# Reading a nanobody interface on an ArnR1-like domain

The target is an ArnR1-like winged helix-turn-helix domain-containing protein from Nitrososphaeria, possibly shown here as a single domain.

Target sequence: MADRRRFSVEYTMFSILEYMNALRQPVSKYHITTKVPGISSQRPDRISQIVDMLEKNGYVEALQTANVTYYQISQKGRDAYNRWIKEFLDFMRSL

The binder is a 112-residue nanobody, numbered sequentially rather than by an antibody scheme.

Starting design: EVQLVESGGGLVQAGGSLRLSCVASGITLGDNLLAWYRQPPGNERDWVATIVGDKTRYADSVKGRFTVSRDNAKNTLYLQMNSLEPEDTATYYCWDDENKIWGQGTLVTVSS

Modelled complex:
Amino acid sequence: MADRRRFSVEYTMFSILEYMNALRQPVSKYHITTKVPGISSQRPDRISQIVDMLEKNGYVEALQTANVTYYQISQKGRDAYNRWIKEFLDFMRSL
Amino acid sequence: EVQLVESGGGLVQAGGSLRLSCVASGITLGDNLLAWYRQPPGNERDWVATIVGDKTRYADSVKGRFTVSRDNAKNTLYLQMNSLEPEDTATYYCWDDENKIWGQGTLVTVSS
């Protein structure tokens, strides 16, 4: 049985934010569903729903052109990612 | 039929300035995501700057020295490069993300 916990919502959100925090330019949703390491084997509609949740809550922002919606990490998203990393590293050091 | 053509490259002394142009034909640039990349001799193509709608982003190495802009009346993307350094020597390419096309490149050489 495939381990569904490797694809938890938390893992997927963290992976998306980590990837987008390192991005040079905004990307399409298709790019996110196909290029984010470690999650690209998940169903694209699941990844899409998580991107929508991140955008609705202000962690990513949408940039609309006439034909394409692009996404980039917001400052709120960058701050959230940085707090997670700091707390994760503090936890790892405590072991 | 559809193409992007860069121009404005050349030889310039360190500290100098150049303005690159990328003229589109067969397509309208509009508010598309457009970008400048550069390929230093013997190296990979590196991102320089992006414009999408009215928003711009820059690589850390060029921030404050380079400015990307577009003129929709001329269907042209620009890169203003100031305070040039020898490390800016590269072939510069424009990219239209919506149409998935590259220009042919224009060579910039910065001498010390």

The target's site comprises strand residues L63, Q64, Y70 and Q72, with loops spanning R24 to P26 and T65 to V68. All structures, and the effects of all mutations, are computed rather than measured. Each mutant is built on and compared with the baseline, the best design so far.

## 1. Position 33

L to F at position 33, in CDR1, has a negative predicted effect. The binder's L33 rests against target P26 and Y70. A ring could plausibly suit these neighbours, but the mutant has no reliable pose, so contacts cannot explain the result.

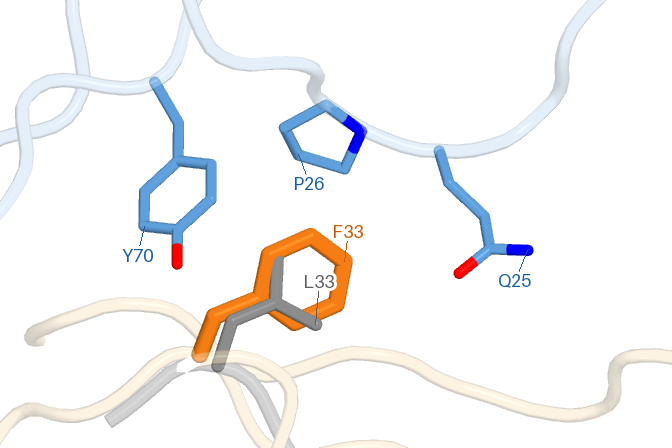
L to F at position 33 near target Q25, P26 and Y70, with the old side chain gray, the new one orange and target residues blue. These views use one predicted model apiece and draw its polar contacts as dashes; some don't hold up in repeat predictions, and the text doesn't count them.

## 2. Positions 53 and 98

G to I at position 53 (CDR2) and E to D at position 98 (CDR3) come out ahead in the prediction. Glycine makes no lasting contact, whereas isoleucine meets target L63, a natural hydrophobic partner.

Binder E98 touches and hydrogen-bonds to target N67. The shorter D98 instead hydrogen-bonds to target T65 and Y70, lies against V68 and Y70, and adds a bond from its backbone to Y70. Either mutation could be responsible, and both enter the baseline.

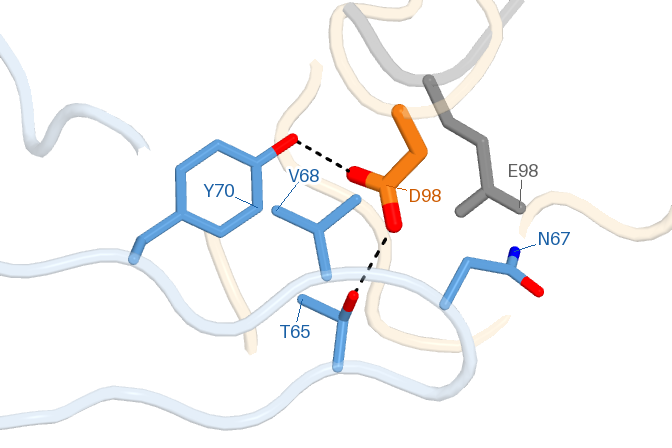
E to D at position 98, with target T65, N67, V68 and Y70.

## 3. Positions 31 and 32

With D to K at position 31 and N to I at position 32, the nanobody is expected to be a much weaker binder. In the baseline's CDR1, D31 sits against target T65, while N32 only grazes T65 and N67. The mutant's placement is too uncertain to tell whether the charge reversal or the new hydrophobic group matters more.

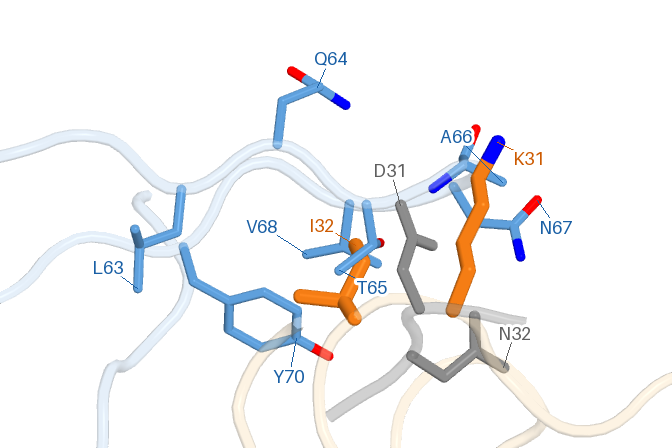
K31 and I32 superimposed on the baseline, beside target L63 through V68 and Y70.

## 4. Position 57

R to Y at position 57, in CDR2, is predicted to stabilize the complex. Arginine touches target R24 and hydrogen-bonds to its backbone, but lies near the like charge of target R78. Tyrosine spreads across target R24, Q25, P26 and Q72 and hydrogen-bonds to Q72.

Broader packing and relief of repulsion probably both help, although binder L33 loses contact with target P26. Y57 joins the baseline.

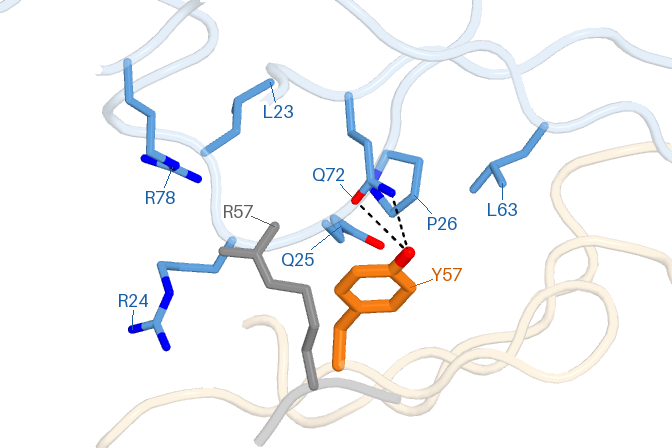
R to Y at position 57, with target R24, Q25, P26, Q72 and R78.

## 5. Positions 31 and 98

D to L at position 31 with D to Q at position 98 underperforms badly in silico. Binder D31 gives up target T65 and a hydrogen bond to the A66 backbone, which leucine's side chain cannot make. Glutamine loses the network around target Y70 and merely brushes R4 as the nanobody docks differently. At least one aspartate probably anchors the baseline pose.

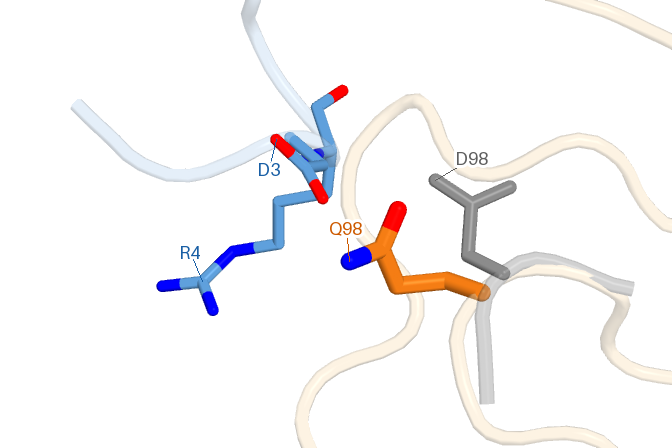
D to Q at position 98, with the binders superimposed near target D3 and R4.

## 6. Positions 50 and 53

The predicted effect is negative for T to Q at position 50 with I to R at position 53, both in CDR2. Glutamine still touches target Q25 but trades threonine's hydrogen bond there for one to the P26 backbone. Arginine keeps contact with target L63 and bonds to the Q64 backbone.

Elsewhere, binder V52 gains target L63, but binder W47 loses its bond to Q25 and Y57 its packing against Q72. The longer side chains may disturb their neighbours.

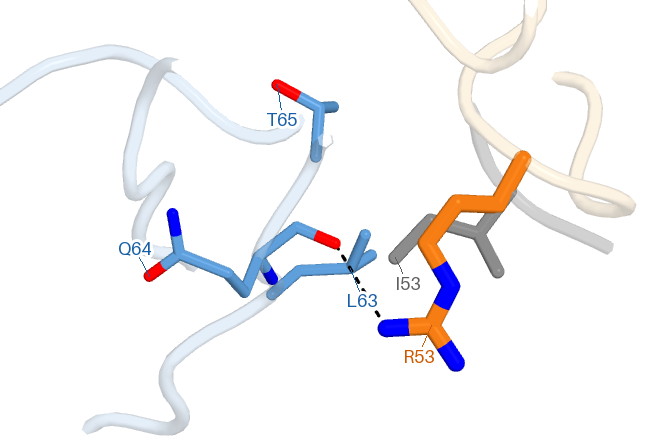
I to R at position 53, with target L63, Q64 and T65.

## 7. Positions 32 and 97

N to T at position 32 and D to M at position 97 (CDR3) are predicted to destabilize the complex. Binder D97 touches and hydrogen-bonds to target Y70, but methionine finds no lasting partner. The pose changes, and threonine grazes target F7. Since binder N32 makes little contact to begin with, losing aspartate is the likelier cause.

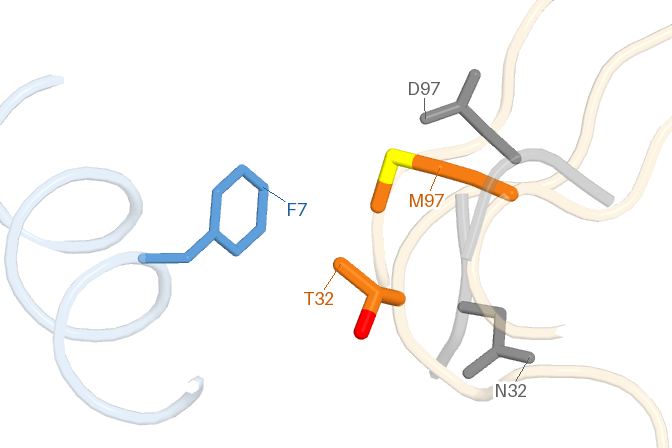
T32 and M97, with the binders superimposed near target F7.

## 8. Position 57

Y to A at position 57 comes out behind in the prediction. Alanine only skims target R24 and Q25, forfeiting P26 and the bond to Q72. Binder V52 picks up target P26, while binder D31 loses its bond to A66. The ring's broad coverage appears to matter beyond removing arginine's charge.

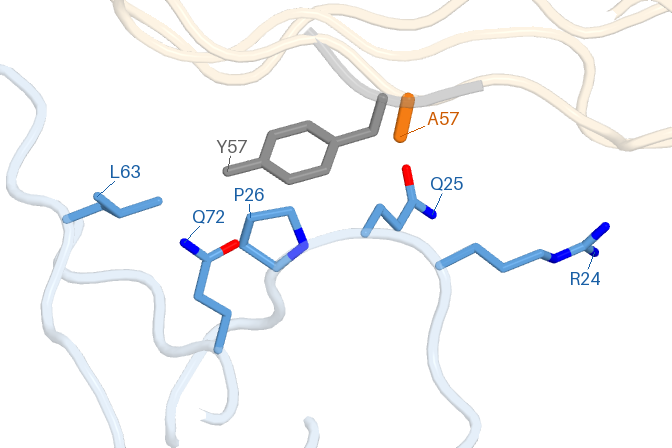
Y to A at position 57, with target R24, Q25, P26 and Q72.

## 9. Position 50

T to G at position 50 is predicted to destabilize the complex severely. Threonine's packing and hydrogen bond with target Q25 vanish, and the pose shifts. Binder Y57 loses its bond to target Q72, D97 its packing against Y70, and D98 its bond to T65. This small side chain seems to align the wider interface.

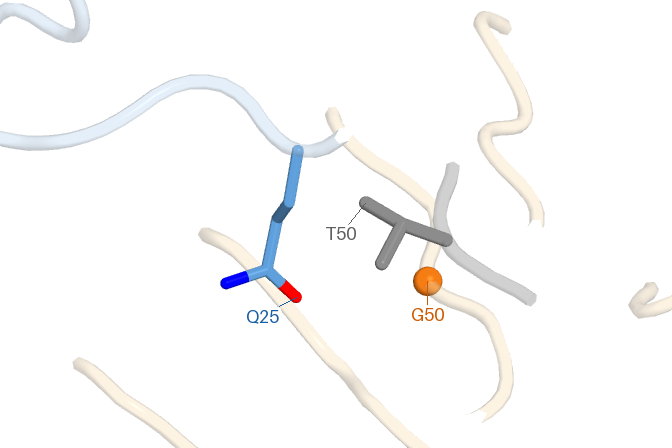
T to G at position 50, with target Q25.

## 10. Positions 29 and 33

L to I at position 29 with L to F at position 33, both in CDR1, outperforms the baseline in silico. Neither residue at position 29 keeps a target contact. Leucine 33 now reaches only target Y70, whereas phenylalanine covers Q25, P26 and Y70. Binder D98 gains packing against target T65, and T50 loses its packing against Q25.

The same phenylalanine falls behind in mutant 1, so context evidently matters: the difference could come from I29 or from the mutations adopted since. Both changes enter the baseline.

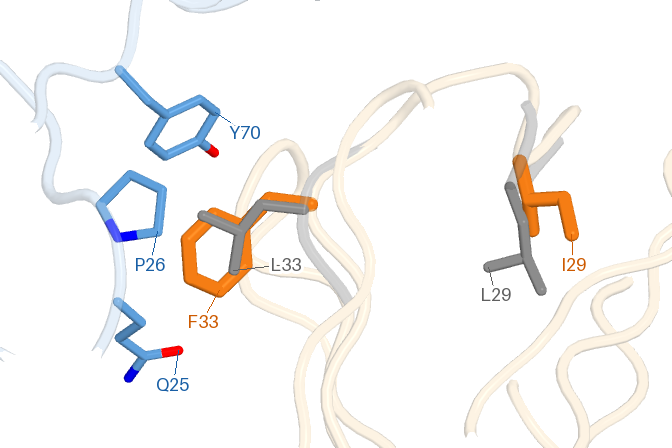
I29 and F33, with target Q25, P26 and Y70.

## 11. Positions 55 and 97

K to W at position 55 (CDR2) with D to F at position 97 has a strongly negative predicted effect. Lysine rests against target L63, and aspartate bonds to target Y70. Phenylalanine cannot supply that bond, but without a trustworthy pose neither ring can be singled out.

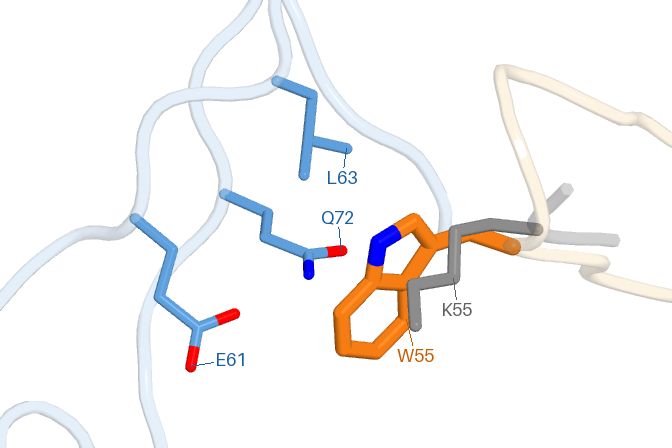
K to W at position 55, with target E61, L63 and Q72.

## 12. Positions 55 and 57

K to F at position 55 and Y to W at position 57 come out far behind in the prediction. Phenylalanine touches target L63, as lysine does. Tryptophan retains target R24, Q25, P26 and the bond to Q72, while its packing moves from Q72 to L63. Binder T50 and V52 gain packing, and I53 loses target Q64. These modest changes do not explain so large a drop.

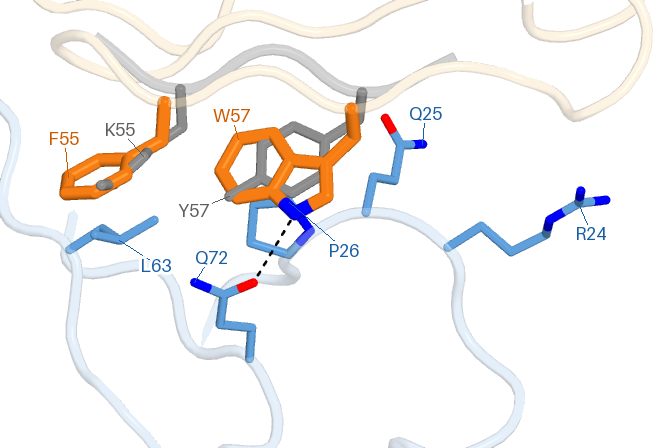
F55 and W57, with target R24, Q25, P26, L63 and Q72.

## 13. Position 57

Y to M at position 57 is expected to give a weaker binder. Of tyrosine's partners, methionine keeps only target P26. A flexible hydrophobic chain apparently cannot replace a flat ring carrying a hydroxyl for target Q72.

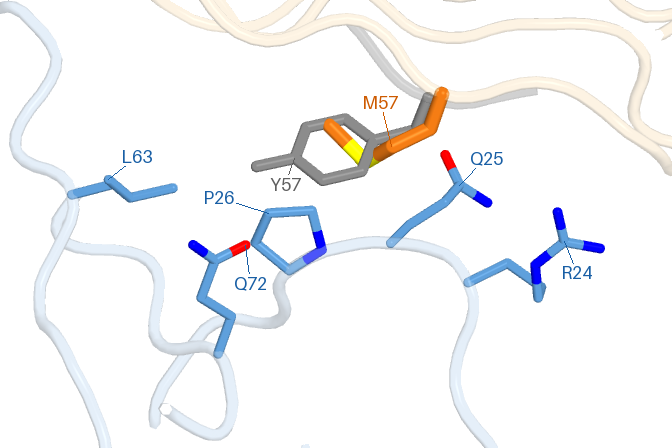
Y to M at position 57, with target R24, Q25, P26 and Q72.

## 14. Position 31

D to L at position 31, this time alone, underperforms in silico. Leucine just brushes target T65 and loses the bond to the A66 backbone, suggesting that this loop prefers a polar partner. The drop is smaller than in mutant 5, hinting that glutamine 98 adds a cost there, though the baselines differ.

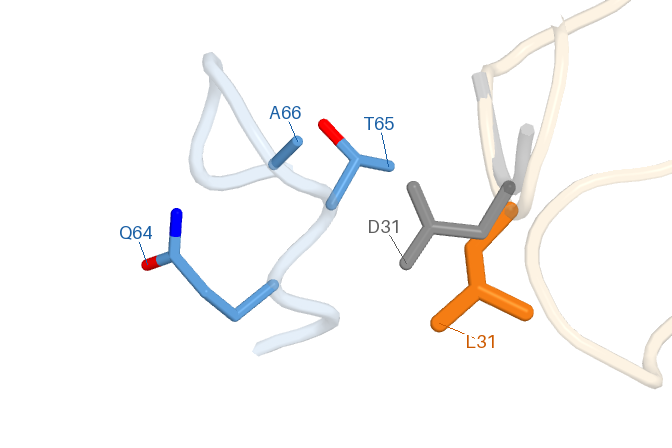
D to L at position 31, with target Q64, T65 and A66.

## 15. Positions 31 and 32

D to T at position 31 with N to I at position 32 is expected to make a far weaker binder. The nanobody adopts another pose, where neither residue holds a contact. Threonine, though polar, does not preserve aspartate's hold on target T65 and A66. Isoleucine 32, shared with mutant 3, may also contribute.

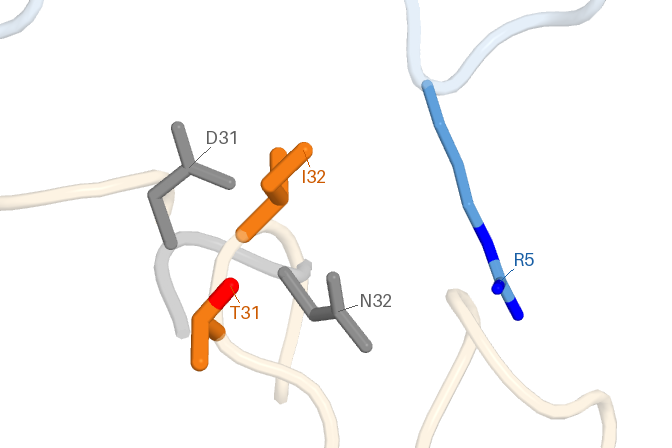
T31 and I32, with the binders superimposed near target R5.

## 16. Positions 31 and 98

For D to E at position 31 with D to I at position 98, the predicted effect is sharply negative. Glutamate keeps the charge but loses the bond to target A66 and scarcely reaches T65, so length may matter. Isoleucine retains only target V68, abandoning the bonds to T65 and Y70. Binder I53 also loses target Q64.

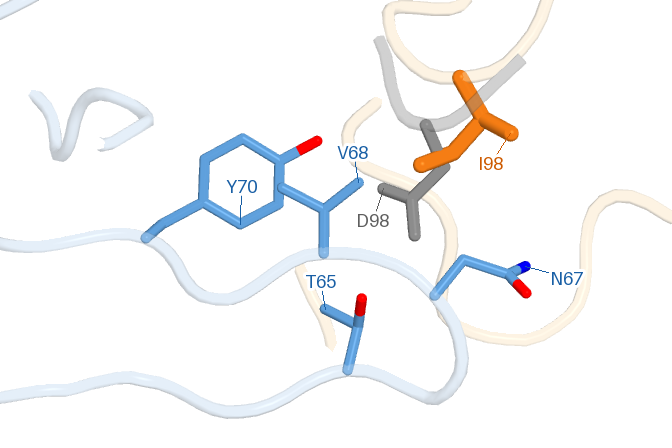
D to I at position 98, with target T65, N67, V68 and Y70.

## 17. Positions 55 and 57

K to S at position 55 with Y to R at position 57 falls far behind in the prediction. Both leave their partners as the nanobody relocates. Serine meets target Q49 and M53. Arginine contacts target S48 and Q49 and forms a salt bridge with D52, but lies near the like charge of K29. These contacts apparently cannot replace those at the original site.

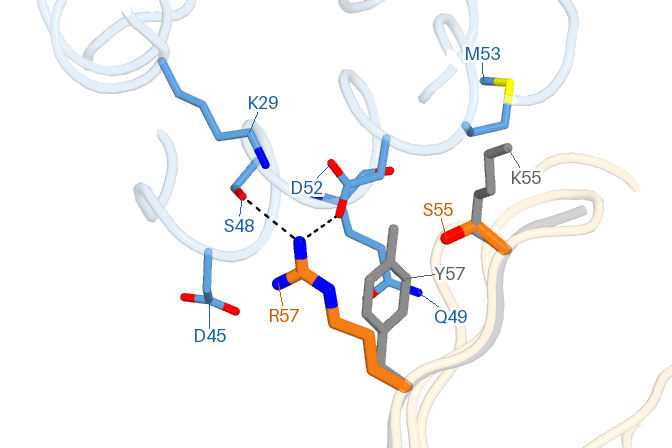
S55 and R57, with the binders superimposed near target K29, S48, Q49, D52 and M53.

## 18. Position 57

Y to K at position 57 is predicted to destabilize the complex greatly. Lysine touches target R24 and bonds to its backbone, much like the starting arginine, but loses Q25, P26 and Q72. Positive charge near the target's arginines may compound the loss of the ring.

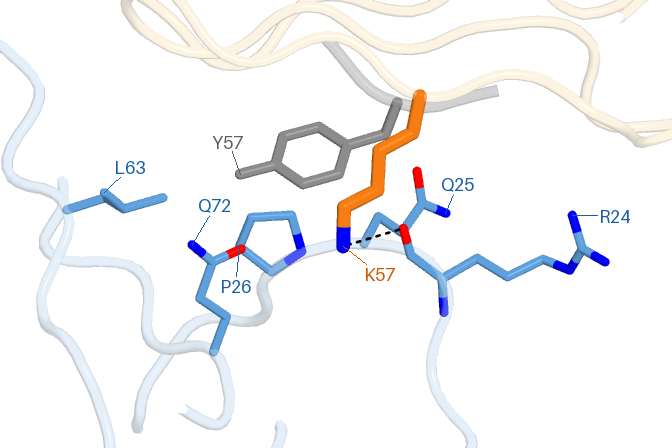
Y to K at position 57, with target R24, Q25, P26 and Q72.

## 19. Positions 50 and 57

T to V at position 50 with Y to A at position 57 underperforms heavily in silico. Valine matches threonine's shape but lacks its hydroxyl, losing the bond to target Q25 and only grazing Q25 and P26. Alanine again skims target R24 and Q25, and binder W47 loses its bond to Q25. The drop exceeds that for alanine alone, on an earlier baseline, suggesting that the hydroxyl matters.

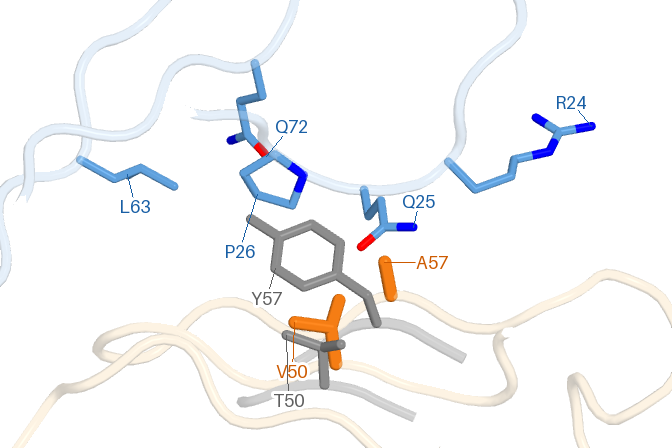
V50 and A57, with target R24, Q25, P26 and Q72.

## What this target wants

Mutant 10 is the best design overall. Carrying I29, F33, I53, Y57 and D98, it comes out far ahead of the start in the prediction, with a confidently modelled interface.

Final design: EVQLVESGGGLVQAGGSLRLSCVASGITIGDNFLAWYRQPPGNERDWVATIVIDKTYYADSVKGRFTVSRDNAKNTLYLQMNSLEPEDTATYYCWDDDNKIWGQGTLVTVSS

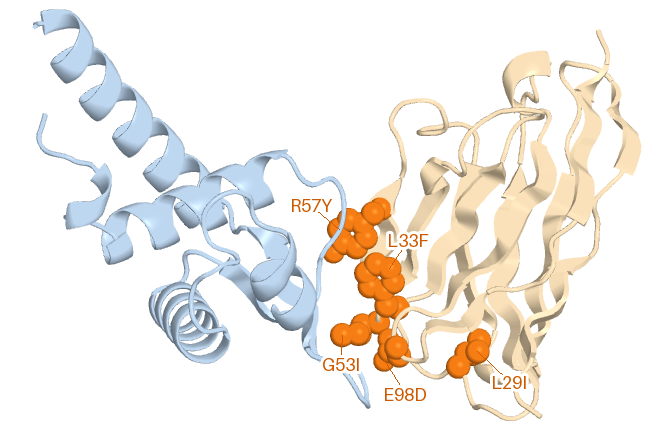
The final complex, with the target pale blue, the binder pale orange and side chains differing from the start as orange spheres.

Around target R24 to P26, the predictions favor tyrosine at binder position 57, reaching across to Q72, and a small hydrogen-bonding threonine at 50. Binder F33 bridges this loop and target Y70, though its benefit depends on context. In the framework, W47 bonds to target Q25 and D60 forms a salt bridge with R24, which also lies near the like charge of binder K63.

Along target T65 to Y70, they favor short hydrogen-bond acceptors: aspartates at binder positions 31, 97 and 98. Against target L63, they favor the hydrophobic chains of binder I53 and K55, although neither is tested alone.

The predictions argue against positive charge or loss of the ring at binder position 57, removal of the hydroxyl at 50, and hydrophobic replacements for the three aspartates. Aromatics at 55 and isoleucine at 32 also warrant caution, though they appear only alongside other mutations.